Substitutions in a nanobody directed at a Thermoleptolyngbya peptidoglycan-binding protein

The target is the peptidoglycan-binding protein from Thermoleptolyngbya, or possibly one domain of it: MKTVYSLQQFIAVLSGLGYFANSDANSDSLQNNPQPEQRKGQSQRARDDLQLAICTFQAHYGLPLTGEADQPTQEKARQLIRNLHHGLKQTVSPDLSISEFYGPRTVSAVQQFQAQHRLPATGVATASVRSAIEEDLKQQLRQALGRAGNRRTPCPCAN

The starting nanobody, numbered sequentially along its chain, is: QVQLVESGGGLVQAGGSLRLSCAASGIDVEKNLMAWYRQDPGKQRALVARIITESNIKYDDSVKGRFTISRDNAKNTVHLQMNSLKPEDTAVYYCNAYEFERRRRYWGQGTQVTVSS

Predicted structure:
Amino acid sequence: MKTVYSLQQFIAVLSGLGYFANSDANSDSLQNNPQPEQRKGQSQRARDDLQLAICTFQAHYGLPLTGEADQPTQEKARQLIRNLHHGLKQTVSPDLSISEFYGPRTVSAVQQFQAQHRLPATGVATASVRSAIEEDLKQQLRQALGRAGNRRTPCPCAN
Amino acid sequence: QVQLVESGGGLVQAGGSLRLSCAASGIDVEKNLMAWYRQDPGKQRALVARIITESNIKYDDSVKGRFTISRDNAKNTVHLQMNSLKPEDTAVYYCNAYEFERRRRYWGQGTQVTVSS
């Protein structure tokens, strides 16, 4: 059964993947000093920031630029989170349950991986962090296969 | 190299119309956020209108119903149709692009719009 994200769960997923919190490039620098409609402006700005983050995510993965958490967008997000959890489980957090959410245990595991690789421990699994996790896994596999191959010594049997 | 080149500004009497154009190169207007900003003397640039898709357009409240942002994807051009112009619309208008892939923002050189009483 596929996860259907609530709005807050989806925001947490995008934020965790590095798409929601980077407002200087997505919002405009024109958020000006006076705030006479502060309550209305804040709600509108939050909706605008979410749409921009979704569009950025959609563009990165070749999805239609709907600006909505539609089915293809959520499916891509679920795939990325499952892959992330699998990688974290195999590198730094063996007890991590594989899920499709970006919660506190995901944040902690990402921070642990970042610290071990001398990266800033933000807890945010950007594309570069996710690539680093995959490269670490590939390196572990190469070392395991190299060790297994070194244990074979040909025996010249004369018989 | 991304370049944005504005045209269509000028002097117009109040109540008149102008059509601004922004020819983009090095960036696909269909796949990215395109916008128009204005700058008043001594102030920061302010959003006038932005377009992500034809169903995802935003306007500043002061221009709703008077200005229309659009794009011509085949010509890689963005337009701002400015109707019912007021002296308060006098400013330098800038084309802006936000490239989703690189998360980078680009600006044109600006075009002057002057609305006389």

All structures and binding outcomes described here are computed predictions rather than measurements.

The first candidate, R50H/N56Y, changes two CDR2 residues of the starting nanobody, which serves as the initial template. R50 lies at the edge of contact with target Q51, and N56 brushes target Q51, C55 and T66. The pair is predicted to be strongly deleterious, and the template is kept. No reliable binding geometry emerges, so new contacts cannot be assigned. Rigid rings may be a poor replacement for these flexible polar side chains, but the light original contacts do not explain so large an effect.

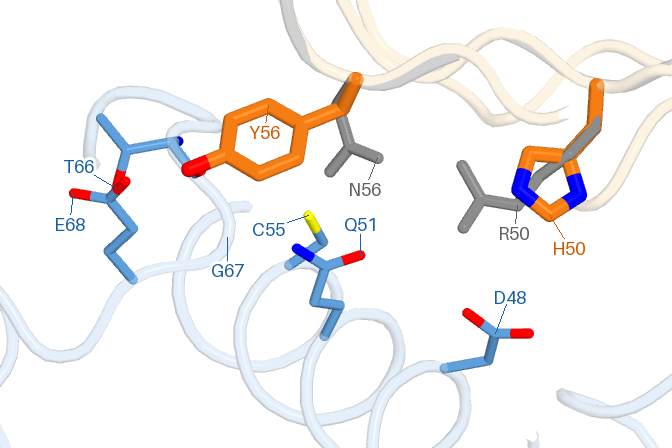
R50H/N56Y, overlaid on the template's pose, is shown near target D48, Q51, C55 and T66, with old side chains gray, new ones orange and target residues blue. The close-ups each come from a single predicted structure, whose polar contacts are dashed; the text goes by what most predictions agree on, which may be fewer bonds.

The next candidate carries E101M in CDR3, where the glutamate takes part in a backbone hydrogen bond with target H60. The predicted effect is positive, and this candidate becomes the template. Methionine preserves the hydrogen bond and also rests against H60. A backbone bond needs no carboxylate, so the likely gain comes from exchanging a charge that has no evident partner for a flexible, nonpolar chain that can cover the histidine ring.

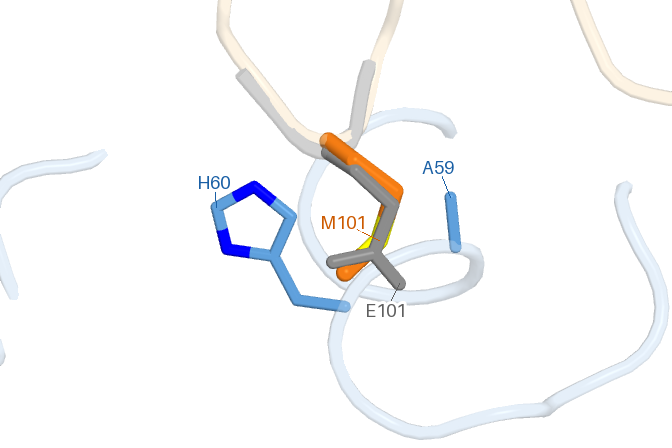
E101M is shown with target A59 and H60.

N56E introduces an acid in CDR2, where the asparagine now grazes target Q51, L65 and T66. The substitution is predicted to be deleterious and is not retained. Glutamate makes the same faint contacts, but the nanobody shifts and its F100 loses contact with target L65. None of these neighbors offers a positive charge, so the carboxylate may give up some of its hydration for little in return.

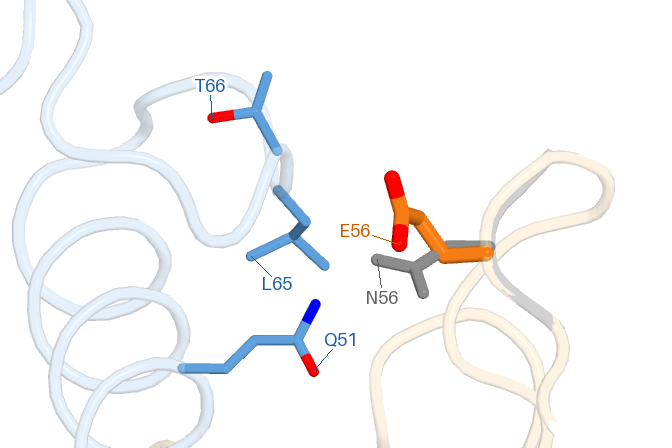
N56E is shown with target Q51, L65 and T66, with the template overlaid on the candidate's pose.

I52F enlarges a CDR2 side chain that sits against target C55 and L65. Its predicted effect is negative, so isoleucine stays. Phenylalanine touches the same residues, and the contacts do not account for the difference. The larger ring may simply fit this nonpolar patch less comfortably while engaging no new partner.

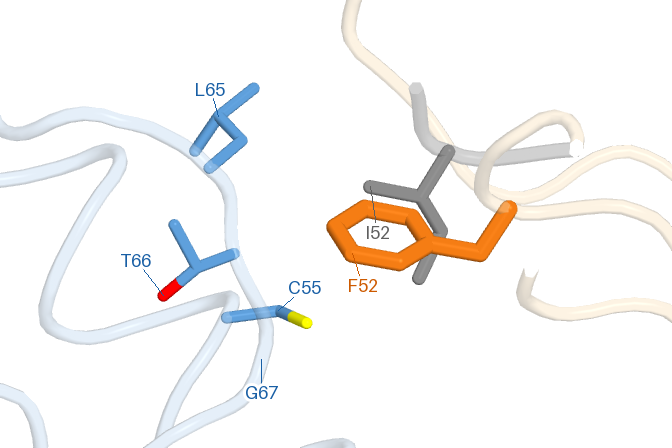
I52F is shown with target C55, L65, T66 and G67.

F100H/M101N alters adjacent CDR3 residues. F100 lies across target C55, T56, A59 and L65, M101 leans on target H60, and each has a backbone hydrogen bond with that histidine. This candidate is predicted to be strongly deleterious and is set aside. The model cannot place it on the target with confidence. Both replacements are smaller and more polar, which plausibly weakens the hydrophobic center of the interface, although their separate effects are unknown.

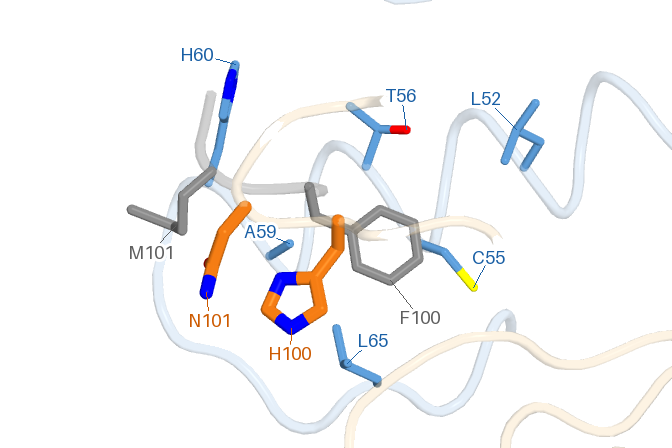
F100H/M101N is shown with target L52, C55, T56, A59, H60 and L65.

F100E changes only the phenylalanine, with its contacts to target C55, T56, A59 and L65 and its backbone bond to H60. The predicted effect is strongly negative, and the template is unchanged. Again no dependable complex is obtained. A change at position 100 is therefore sufficient to disrupt the modelled interface, probably because a charged group cannot replace a broad aromatic ring on this largely nonpolar helical surface.

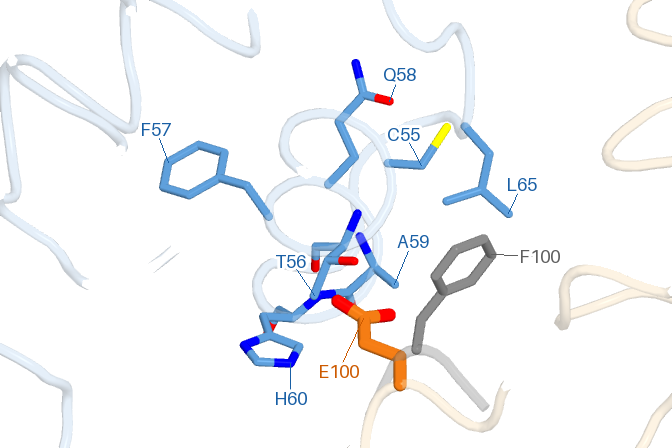
F100E, overlaid on the template's pose, is shown with target C55, T56, A59, H60 and L65.

N56H places an imidazole at the CDR2 position that lightly touches target Q51, L65 and T66. It is predicted to be deleterious, and asparagine remains in the template. Histidine settles against T66 and hydrogen bonds to its backbone, while the nanobody moves on the target. The local contacts look richer and so do not explain the outcome. One possibility is that the movement needed to make them costs more than they return.

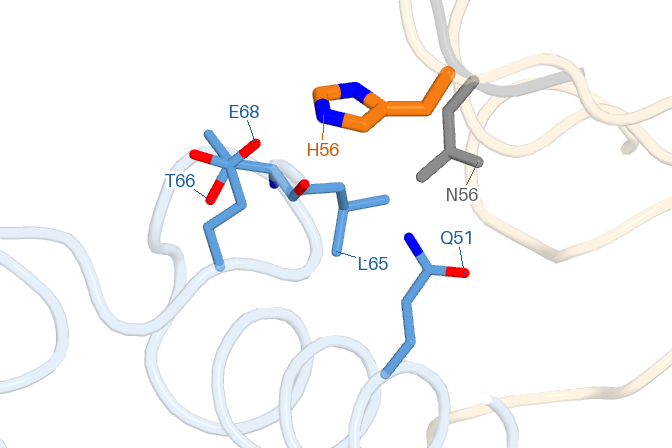
N56H is shown with target Q51, L65, T66 and E68.

In R50L/N56Q, both substitutions fall in CDR2. R50 hydrogen bonds to target Q51 in the current template, and N56 skims target Q51, L65 and T66. The predicted effect is strongly negative, and neither is carried forward. The nanobody adopts a different binding mode, with its L50 against target C55 and its Q56 against target A59, hydrogen bonded to that residue's backbone. Leucine cannot reproduce the arginine's bond to Q51, so a lost polar anchor may underlie the rearrangement, though the glutamine could also contribute.

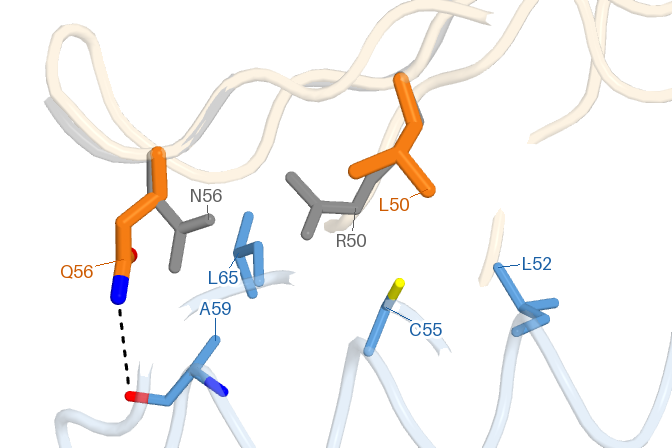
R50L/N56Q is shown with target L52, C55, A59 and L65, with the template overlaid on the candidate's pose.

K58R/R103M acts on two separate loops. K58 in CDR2 forms a salt bridge with target D48, while R103 in CDR3 hydrogen bonds to the backbone of target G18 and lies against Y19 and T56. The combination is predicted to be beneficial and becomes the new template. In a shifted pose, the binder's R58 keeps the salt bridge and also reaches target Q44. Its M103 gives up the G18 bond and lies against target T56 and H60. The broader charged group of arginine and the added nonpolar cover near H60 could each help, but the gain cannot be assigned to either alone.

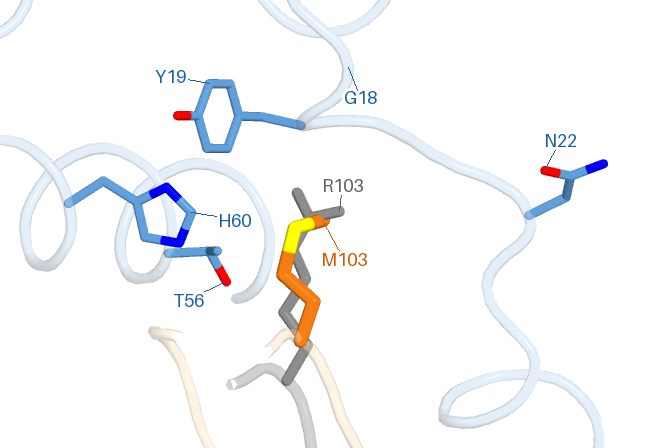
R103M is shown with target G18, Y19, T56 and H60.

T53S/N56L shortens one CDR2 side chain and makes another nonpolar. T53 rests on target L65, and N56 makes glancing contact with target Q51, C55, T66 and G67. The predicted effect is positive, and both substitutions enter the template. Serine has no persistent target contact, while leucine lightly touches the asparagine's former neighbors and also L65. Elsewhere, the binder's R50 comes to lie against target D48 and hydrogen bonds to its backbone. Leucine may suit the edge of the C55 and L65 patch better than a polar residue, and serine may let the loop settle, but the benefit is established only for the pair.

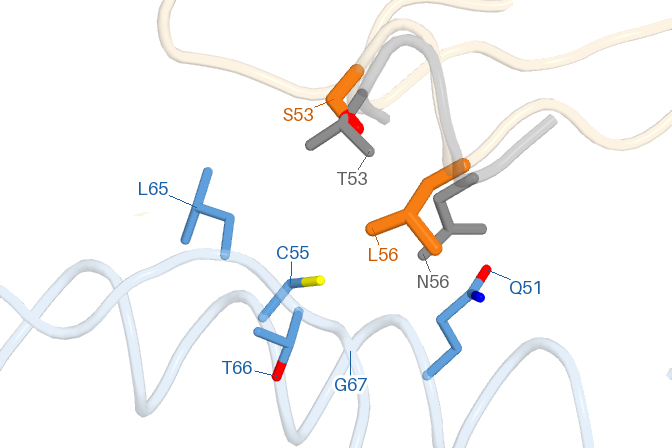
T53S/N56L is shown with target Q51, C55, L65, T66 and G67.

R58G/M103Y changes the CDR2 arginine that contacts target Q44 and forms the salt bridge with D48, together with the CDR3 methionine, which in this template touches target Y19, T56 and H60. The candidate is predicted to be strongly deleterious and is dropped. Glycine makes no lasting contact. Tyrosine lies against target D24, T56 and H60 and hydrogen bonds to H60, and the pose shifts so that binder R105 pairs with target D28. However, binder R50, F100 and M101 lose their packing against target D48, L52 and A59, respectively. The missing salt bridge, the bulkier residue at 103, or both may draw the nanobody out of its better fit.

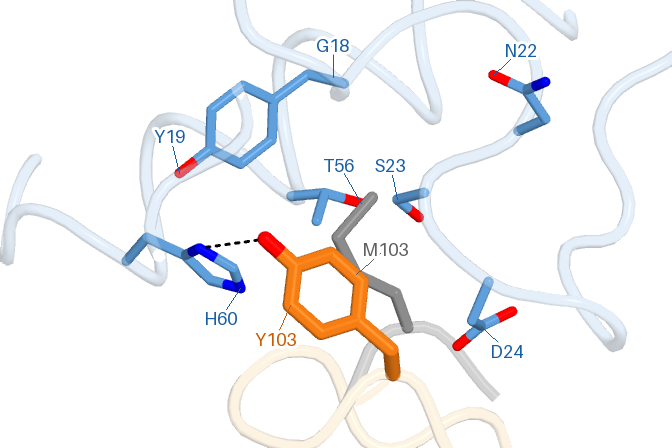
M103Y is shown with target Y19, D24, T56 and H60.

Y98F/F100G modifies two CDR3 aromatics. Y98 contacts target L52, and F100 now spans target L52, C55, T56 and A59 while keeping its backbone bond to H60. The predicted effect is strongly negative, leaving the template as it is. No credible pose is found. Y98F removes only a hydroxyl, whereas glycine removes a whole side chain and loosens the loop. Position 100 is thus the likelier cause, in line with F100E, although Y98F is not examined alone.

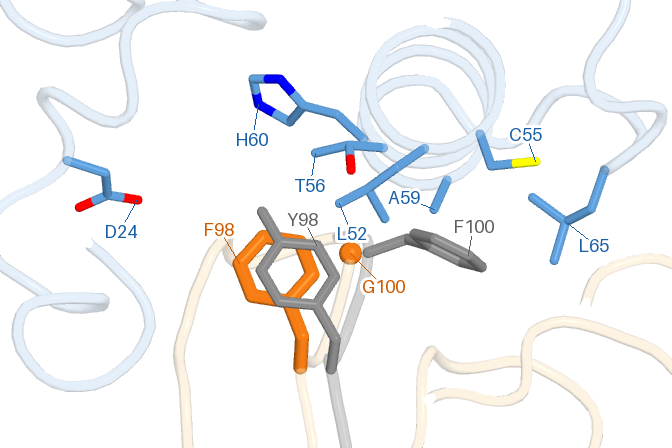
Y98F/F100G is shown with target L52, C55, T56, A59 and H60.

L33P/F100P introduces proline at a CDR1 position that just reaches target L52, and at the CDR3 position covering target L52, C55, T56 and A59. It is predicted to be strongly deleterious and is not adopted. The binder's P33 packs against L52, but P100 retains only C55 and loses the backbone bond to H60. As the pose shifts, binder Y37 hydrogen bonds to target D48, and R50 trades its packing and backbone bond at D48 for a salt bridge while also touching L52. Binder R58 loses target Q44. These new interactions apparently cannot offset the losses, probably because proline is too small and constrained to stand in for phenylalanine.

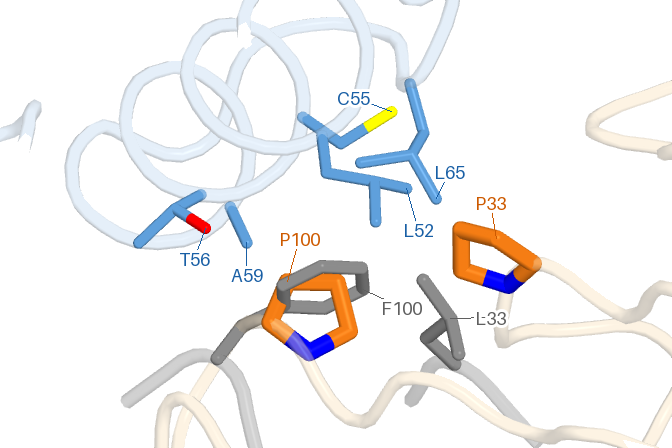
L33P/F100P is shown with target L52, C55, T56 and A59.

R58K/M101S restores the original lysine in CDR2 and shortens a CDR3 side chain. R58 engages target Q44 and D48, and M101 covers target A59 and H60 in addition to its backbone bond with H60. The predicted effect is strongly negative, so arginine and methionine are kept. Lysine maintains the D48 salt bridge but loses Q44, and serine only grazes H60. The pose shifts, binder F100 leaves target L52, and R50 again exchanges its close fit to D48 for a salt bridge. Given the benefit of E101M alone, losing methionine is a plausible cause, but the lysine may share responsibility.

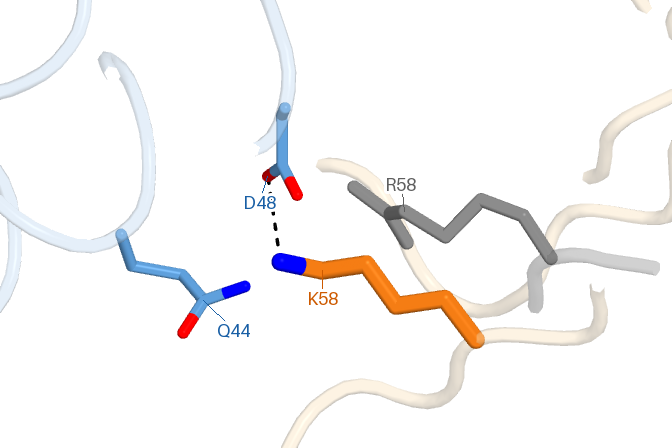
R58K is shown with target Q44 and D48.

I52Y/R105Q replaces the CDR2 isoleucine, now against target Q51 and C55, and a CDR3 arginine in marginal contact with target L52. The pair is predicted to be neutral, and the template stands. Tyrosine keeps the isoleucine's partners and adds both packing and a hydrogen bond to the backbone of target L52, while glutamine has no stable contact. Meanwhile, binder R50 loses its bond to target Q51, and both R50 and R58 lose packing against target D48. Gains and losses may roughly cancel. The hydroxyl could explain why tyrosine is tolerated where phenylalanine was not, but the template and the accompanying substitution also differ.

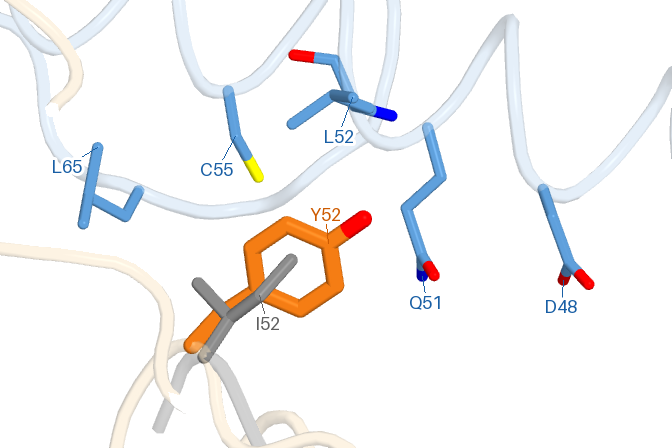
I52Y is shown with target D48, Q51, L52 and C55.

The best design overall carries T53S/N56L/K58R/E101M/R103M. It is predicted to bind far better than the starting nanobody, and its interface is modelled with confidence. Its sequence is: QVQLVESGGGLVQAGGSLRLSCAASGIDVEKNLMAWYRQDPGKQRALVARIISESLIRYDDSVKGRFTISRDNAKNTVHLQMNSLKPEDTAVYYCNAYEFMRMRRYWGQGTQVTVSS

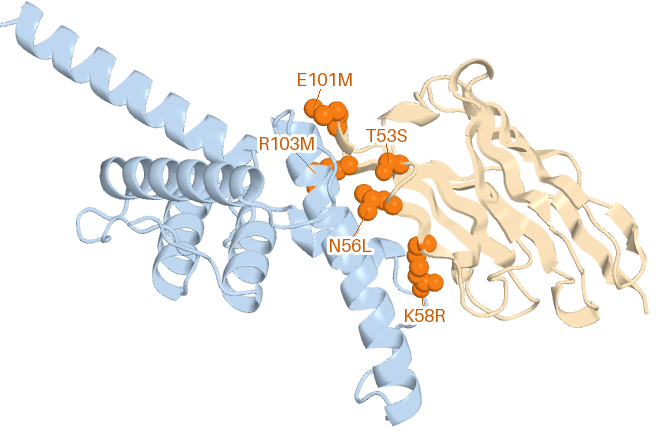
The final complex is shown with the target in pale blue, the nanobody in pale orange and the side chains that differ from the start as orange spheres.

For this target, the predictions favor nonpolar coverage of the helical surface from L52 to H60, supported by positive charge near D48. In CDR3, they favor phenylalanine at 100 across target L52, C55, T56 and A59, with Y98 alongside on L52. Flexible, nonpolar methionines suit position 101, over target A59 and H60, and position 103, over target Y19, T56 and H60, although only the former is supported by a single substitution. The backbone hydrogen bonds linking binder positions 100 and 101 to H60 are worth preserving. In CDR2, the preferred arrangement has arginine at 50 against target D48 and Q51, arginine at 58 against target Q44 and D48, isoleucine at 52 on target Q51 and C55, and serine at 53 paired with leucine at 56.

The predictions disfavor replacing the binder's F100, and they also disfavor phenylalanine at 52 and glutamate or histidine at 56. Removing the positive charge at 50 or 58, or placing a short polar residue at 101, also appears unfavorable, though that evidence comes from paired substitutions. An added hydrogen bond or salt bridge gives no predicted advantage in these candidates when the established packing is lost along the way.